# Designing a minibinder against a CheW-like domain-containing protein

The target, a CheW-like domain-containing protein from Deinococcus: MSLGVLHLSIHDTSYMVPLQQVLRVLRMAWFTGIPPAPGAPHVVGVLNISGVLHPVVSARKQLGFPDVTPLPEQRLLLLRGKPDFLLWVDDIYGFLEVPMTDFKPIRYTPQSPVEAVIRTQQGSTSVLRPEFFQPPALWEGI

The starting design, a 64-residue minibinder: MSEAARRFVRFLRRFLRRAARSSERSSDADPPDPGGRFDLKSLYEVMRQFSGLYGVDFEEVLRQ

The site is largely nonpolar. A proline-rich target loop, from Thr32 to Ala40, lies beside strands carrying Val46, Asn48, Leu53 and Pro55, with a turn at Ser50 and Gly51. The target's Pro83, Pro135 and Pro136 form a rim. The binder covers this surface with two helices and the loop between them.

All structures and binding outcomes here are computed predictions, and none is measured. Each trial mutates the working design, meaning the best so far, and is compared with it.

## The helices and the target's prolines

Trial 1 makes Y44R and Q49V in helix 2. Tyr44 has no steady target contact, while Gln49 hydrogen-bonds to the backbone of target Pro135 and Pro136. With both in place, predicted binding falls sharply. Val49 trades those bonds for contact with target Pro83, and neighbouring contacts shift. Tyr44 may help support the binder's fold, but the two effects cannot be separated.

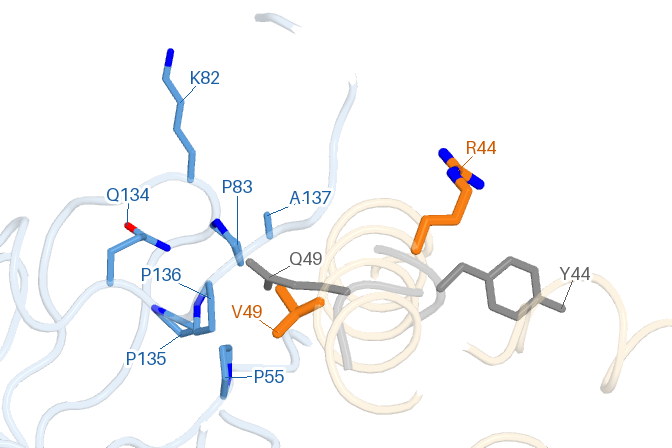
Q49V and Y44R with target Pro83, Pro135 and Pro136; old side chains are gray, new ones orange and target residues blue. Only one of the repeated predictions is pictured each time, with dashes for its possible hydrogen bonds; the text follows the consensus of the predictions, so the two can differ.

Trial 2 combines F11P, F15M and L53F. Phe11 rests on target Thr32, Ile34 and Pro35, Phe15 on target Val46 and Leu53, and binder Leu53 on target Ala37, Ala40, Val43 and Pro136. The set greatly weakens predicted affinity. The binder can no longer be placed reliably; I suspect the proline, which tends to break a helix.

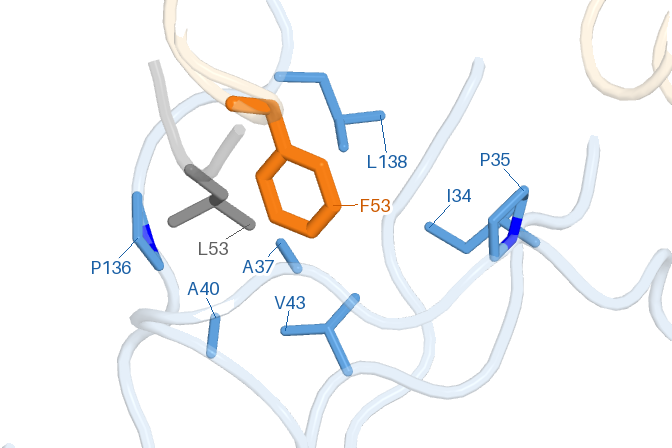
L53F among target Ala37, Ala40, Val43 and Pro136.

Trial 3 makes R7E, F11W and L43V. Arg7 and Phe11 both touch target Pro35, and Leu43 touches target Leu53. Together the mutations render the modelled binder stickier, and all three enter the working design. Glu7 and binder Val43 keep their predecessors' contacts. Trp11 covers target Ile34 and Pro35 and hydrogen-bonds to the backbone of target Gly33, while binder Gly35 gains a backbone bond to target Ser50. The indole NH, which phenylalanine lacks, is an attractive explanation, though F11W is not tested alone.

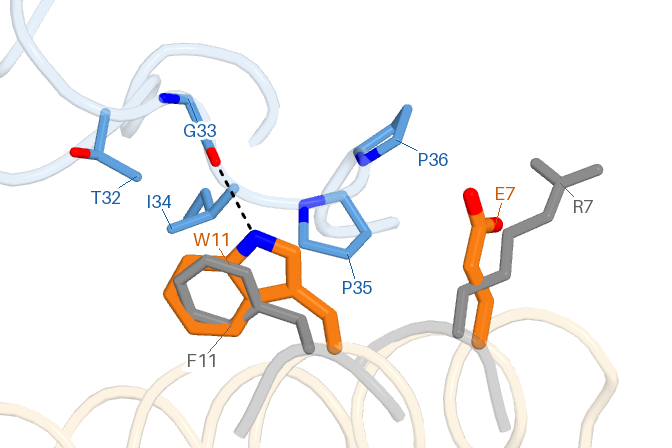
F11W and R7E beside target Gly33, Ile34 and Pro35.

Trial 4 pairs E7N with F8G. Glu7 lies against target Pro35, which Phe8 only grazes. With these in place, computed binding drops steeply. Both new residues scarcely reach that proline, and the binder loop loses backbone bonds to the target. Glycine and asparagine are poor helix formers, so helix 1 may be less stable.

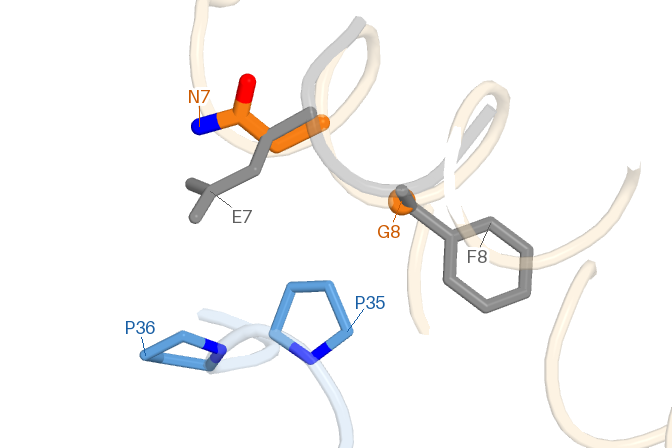
E7N and F8G near target Pro35 and Pro36.

Trial 5 brings F8Y, W11F and Q49F. Phe8 skims target Pro35, Trp11 bonds to target Gly33, and Gln49 to the rim backbone. The combination weakens predicted affinity greatly. Tyr8 stays peripheral, Phe11 packs without the Gly33 bond, and Phe49 lies on target Pro135, Pro136 and Ala137 as helix 2 loses contacts with the strands. Both the missing bond and bulk at the rim could contribute.

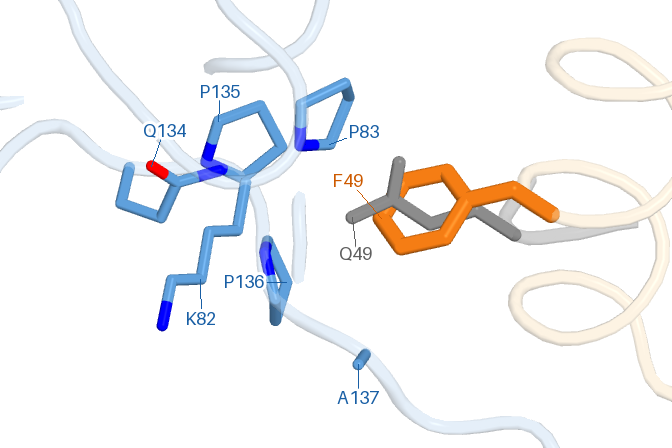
Q49F beside target Pro135, Pro136 and Ala137.

Trial 6 makes Q49W and L53M. Gln49 bonds to the rim, and binder Leu53 sits among target Ala37, Ala40, Val43 and Pro136. The pair leaves the modelled binder much less sticky. Trp49 reaches target Pro55, Pro83 and Pro135 and retains a bond to Pro136, but Met53 misses target Ala40 and binder Val46 leaves target Pro55. A large ring at the rim may disturb the seating of helix 2.

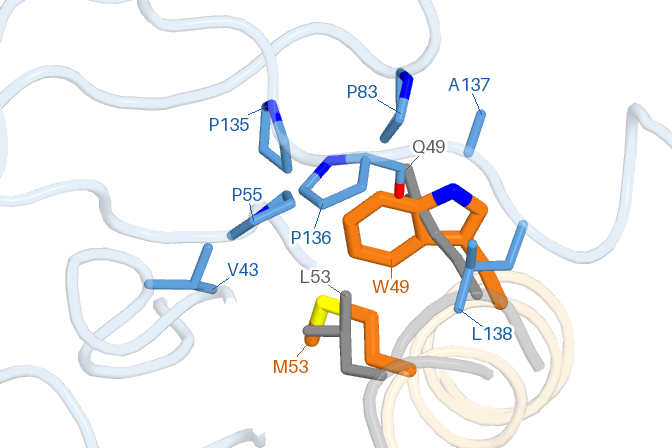
Q49W and L53M with target Val43, Pro55, Pro83, Pro135 and Pro136.

Trial 7 combines E7D and Y54W. Glu7 touches target Pro35; Tyr54 hydrogen-bonds to that proline's backbone and lies along target Pro35 to Pro38. With both mutations, predicted binding falls a long way. Asp7 hardly reaches the target, while Trp54 adds target Ile34 and moves its bond to Pro36. Binder Phe50 loses that isoleucine, suggesting that the larger ring rearranges nearby packing.

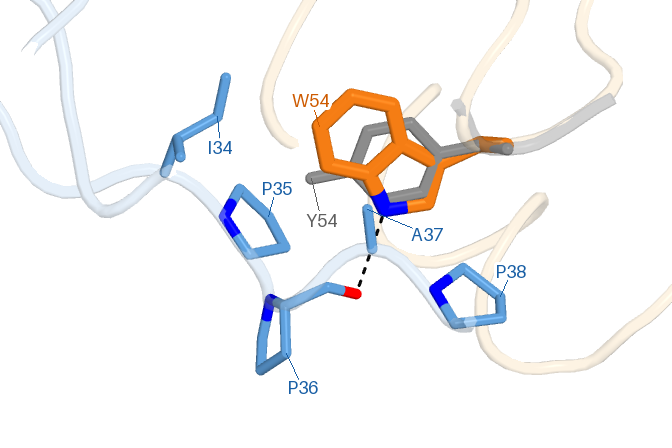
Y54W along the target loop from Ile34 to Pro38.

Trial 8 makes E7I, W11I and G52Y. Glu7 and Trp11 share target Pro35, and Gly52 just brushes target Trp139. Expected affinity is far weaker, and no dependable complex emerges. Losing the indole or adding bulk at position 52 could be responsible, but there are no reliable contacts to judge from.

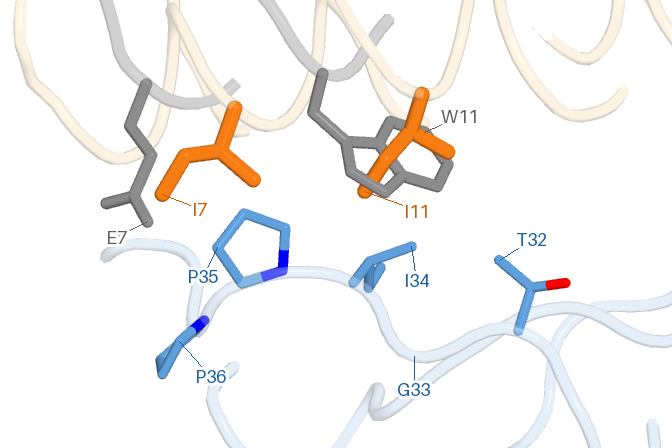
W11I and E7I with target Gly33, Ile34 and Pro35.

## The binder loop and the edges of the site

Trial 9 pairs E7A with G35D. Glu7 contacts target Pro35, and binder Gly35 makes backbone bonds to target Ser50 and Gly51. The pair renders the binder less sticky in the prediction. Ala7 only grazes the proline and Asp35 has no steady partner, although binder Arg37 gains a backbone bond to target Asn48. The cost may come from shortening residue 7 or adding charge to the loop.

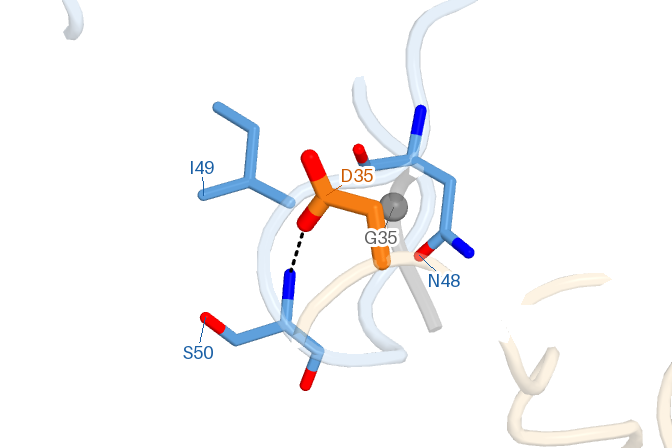
G35D near target Asn48, Ile49 and Ser50.

Trial 10 makes E7F, R18T and R37T. Glu7 rests on target Pro35, while Arg18 lightly touches target Thr32 and Arg37 skims target Asn48 and Gly51. With all three in place, computed binding falls sharply. Phe7 keeps the proline contact and the Thr37 backbone bonds to target Asn48, but binder Gly35 and Gly36 lose their bonds. These shifts do not single out a cause.

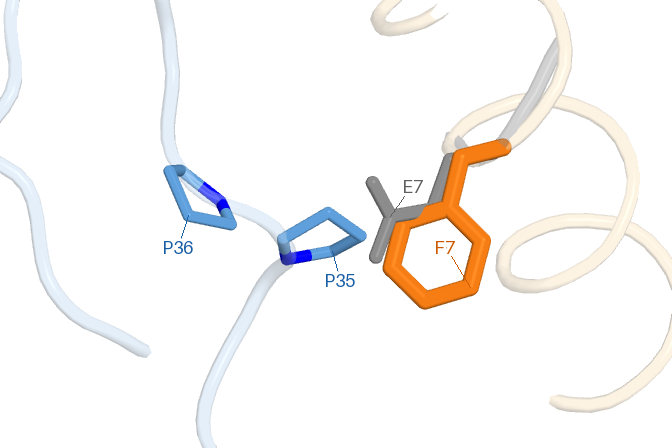
E7F beside target Pro35 and Pro36.

Trial 11 combines S23N and Q49V. Ser23 has no lasting target contact, and Gln49 bonds to target Pro135 and Pro136. The pair improves predicted affinity, and both join the working design. Asn23 stays off the target, Val49 merely brushes the rim, and binder Phe50 gains contact with target Gly45, none of which clearly explains the gain. The glutamine's bonds appear dispensable. Since trial 1 also has Q49V, that loss probably reflects Y44R or the different surrounding sequence.

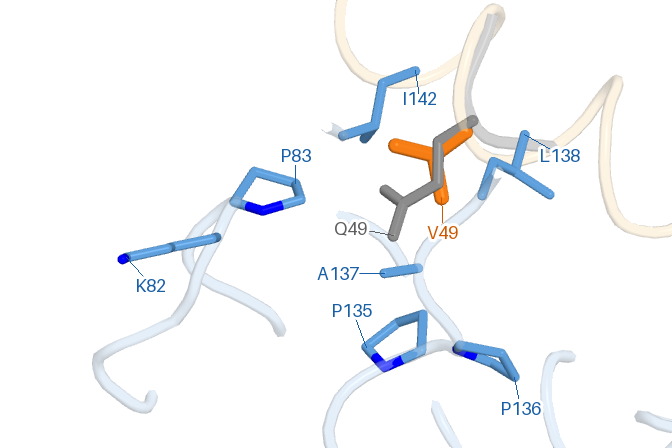
Q49V near target Pro83, Pro135 and Pro136.

Trial 12 makes S27A and D39N in the loop. Ser27 has no steady target partner, and Asp39 pairs its backbone with target Gly51. The modelled binder becomes less sticky. Asn39 preserves that pairing, while binder Asp33 loses a bond to target Asn48 and Gly35 lets go of the turn. Altered charge or loop shape may matter, but the contacts leave this open.

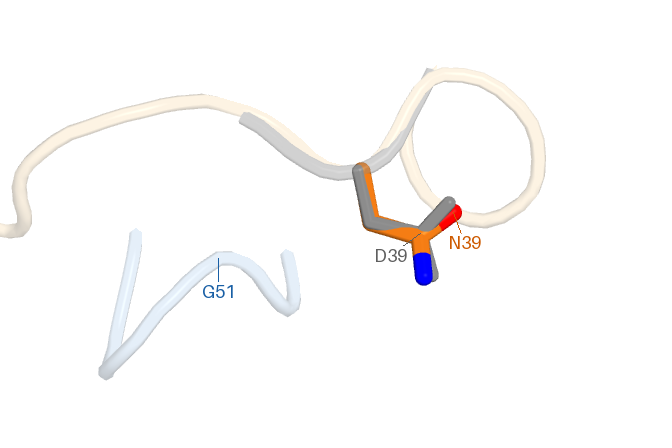
D39N beside target Gly51.

## The strand face and its neighbours

Trial 13 pairs F38Y with F50I. Phe38 covers target Asn48 and Leu53, and Phe50 sits among target Ile34, Val43, Gly45, Val46 and Pro55. With both in place, predicted binding stays about level, so the working design stands. Tyr38 keeps the same partners, while Ile50 makes only light contact; new packing by binder Val46 and Met47 may compensate. The Asp33 and Gly35 bonds disappear here too, which argues against blaming earlier losses on them alone.

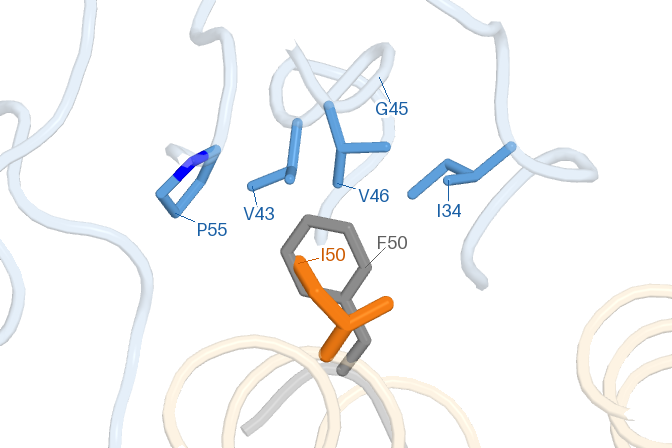
F50I among target Ile34, Val43, Gly45, Val46 and Pro55.

Trial 14 makes V43M, V46Y and R48Q. Both binder valines touch target Leu53, Val46 also meets target Pro55, and Arg48 has no steady contact. The set greatly weakens computed affinity. Met43 and Tyr46 keep those partners and Tyr46 adds target Pro83, but binder Trp11 and the loop shed contacts. Larger side chains may wedge the binder out of position.

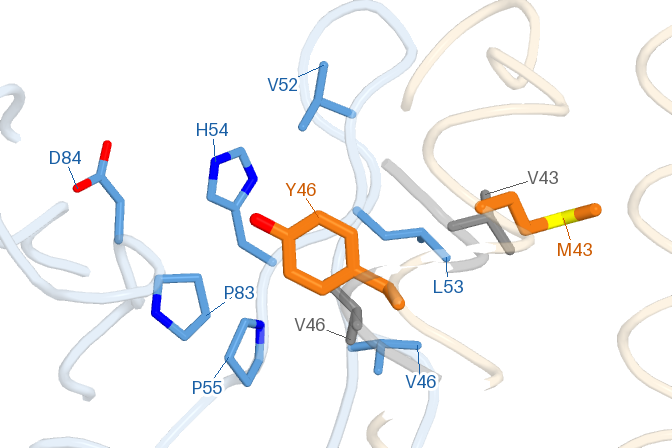
V46Y and V43M with target Leu53, Pro55 and Pro83.

Trial 15 combines F38L, D39H and Y54I. Phe38 lies on target Asn48 and Leu53, Asp39 bonds to target Gly51, and Tyr54 lines the proline-rich loop. The binder is predicted to be far less sticky, with no trustworthy bound arrangement. Removing two aromatic rings and the tyrosine hydroxyl is a plausible cause, though D39H may contribute.

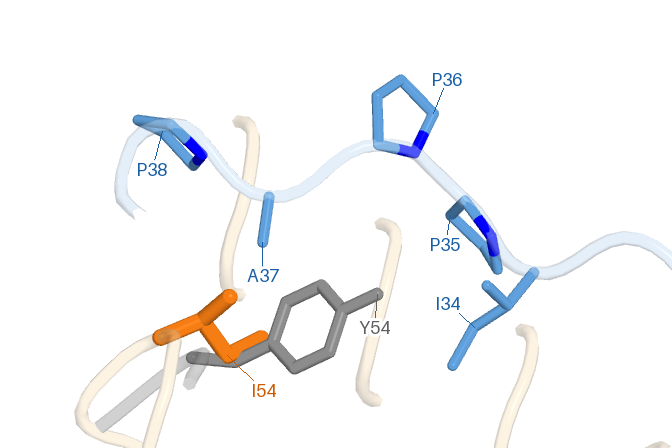
Y54I with the target loop from Ile34 to Pro38.

Trial 16 makes G36V and G52N. The Gly36 backbone bonds to target Asn48, and Gly52 grazes target Leu138. With these in place, expected binding drops steeply and the binder's placement becomes uncertain. The loop may need backbone angles that valine resists, or position 52 may have little room.

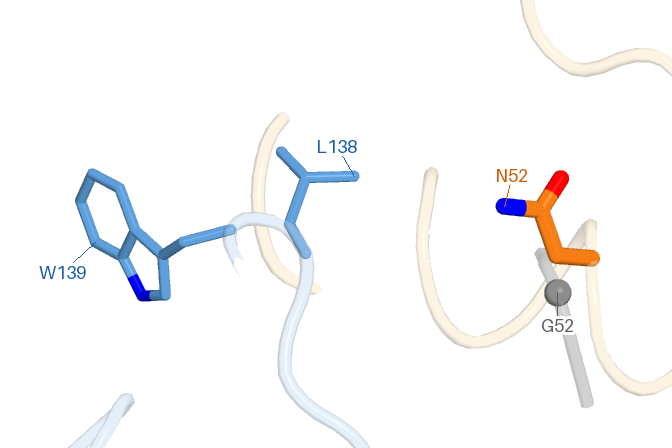
G52N near target Leu138 and Trp139.

Trial 17 pairs A19V with F38Y. Ala19 makes no steady target contact, while Phe38 touches target Asn48 and Leu53. The pair leaves predicted affinity essentially as it is, and neither is kept. Val19 stays off the target and Tyr38 retains both contacts, so the added hydroxyl again seems tolerated.

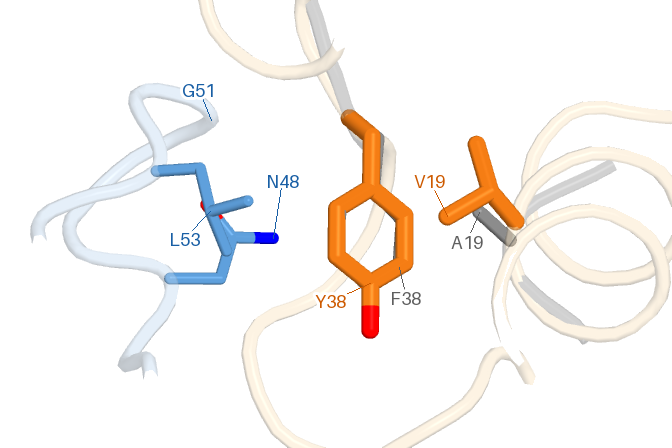
F38Y and A19V, shown with target Asn48, Gly51 and Leu53.

Trial 18 makes G35A, R48K and F50I. Gly35 bonds to the target's turn, Arg48 has no regular partner, and Phe50 spans the patch between target Ile34 and Pro55. The modelled binder is about as sticky as before, and the working design is unchanged. Ala35 loses the turn bonds, Lys48 remains uninvolved, and Ile50 packs only against target Ile34. Fresh contacts from binder Trp11, Arg37 and Val46 may offset the losses.

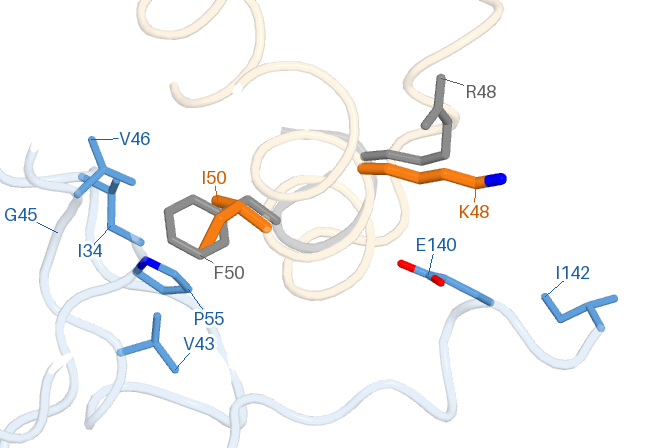
F50I and R48K with target Ile34, Val43, Val46 and Pro55.

## The interface as a whole

The best design comes from trial 11 and carries R7E, F11W, S23N, L43V and Q49V. Its predicted binding is far better than that of the starting design.

Its sequence: MSEAAREFVRWLRRFLRRAARSNERSSDADPPDPGGRFDLKSVYEVMRVFSGLYGVDFEEVLRQ

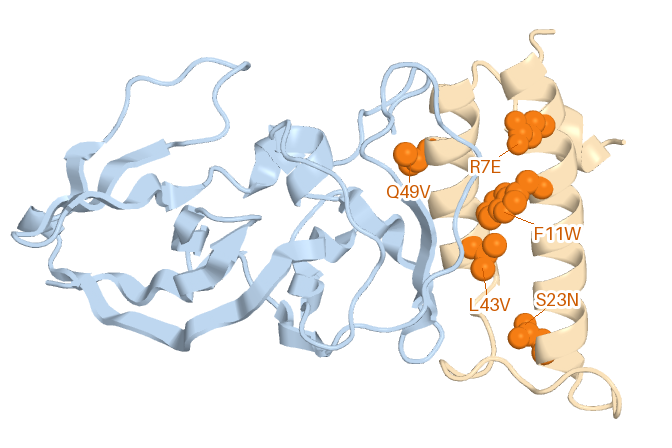
The final complex, with the target pale blue, the binder pale orange and side chains that differ from the start as orange spheres.

The predictions favor aromatic side chains that both cover the target's proline-rich loop and hydrogen-bond to its backbone: binder Trp11 to target Gly33, and binder Tyr54 to target Pro35. Glu7 accompanies them, and every trial replacing it fares worse. Because mutations always come in groups, these preferences remain inferences.

Over the target's strands, the favored binder has Phe15, compact valines at 43 and 46, phenylalanine or tyrosine at 38, and bonds to the target backbone from Asp39 and Ser42. Binder Leu53 and a nonpolar residue at 50, either phenylalanine or isoleucine, complete the packing. At the rim, a modest valine at 49 suffices.

The predictions disfavor designs with large rings at binder positions 46 or 49, proline or glycine in the contacting stretch of helix 1, or replacements of Gly36, Gly52 or Tyr54, and possibly Tyr44. They allow the loop's hydrogen bonds to rearrange, but give little reason to add bulk to helix 2 simply to touch more of the target.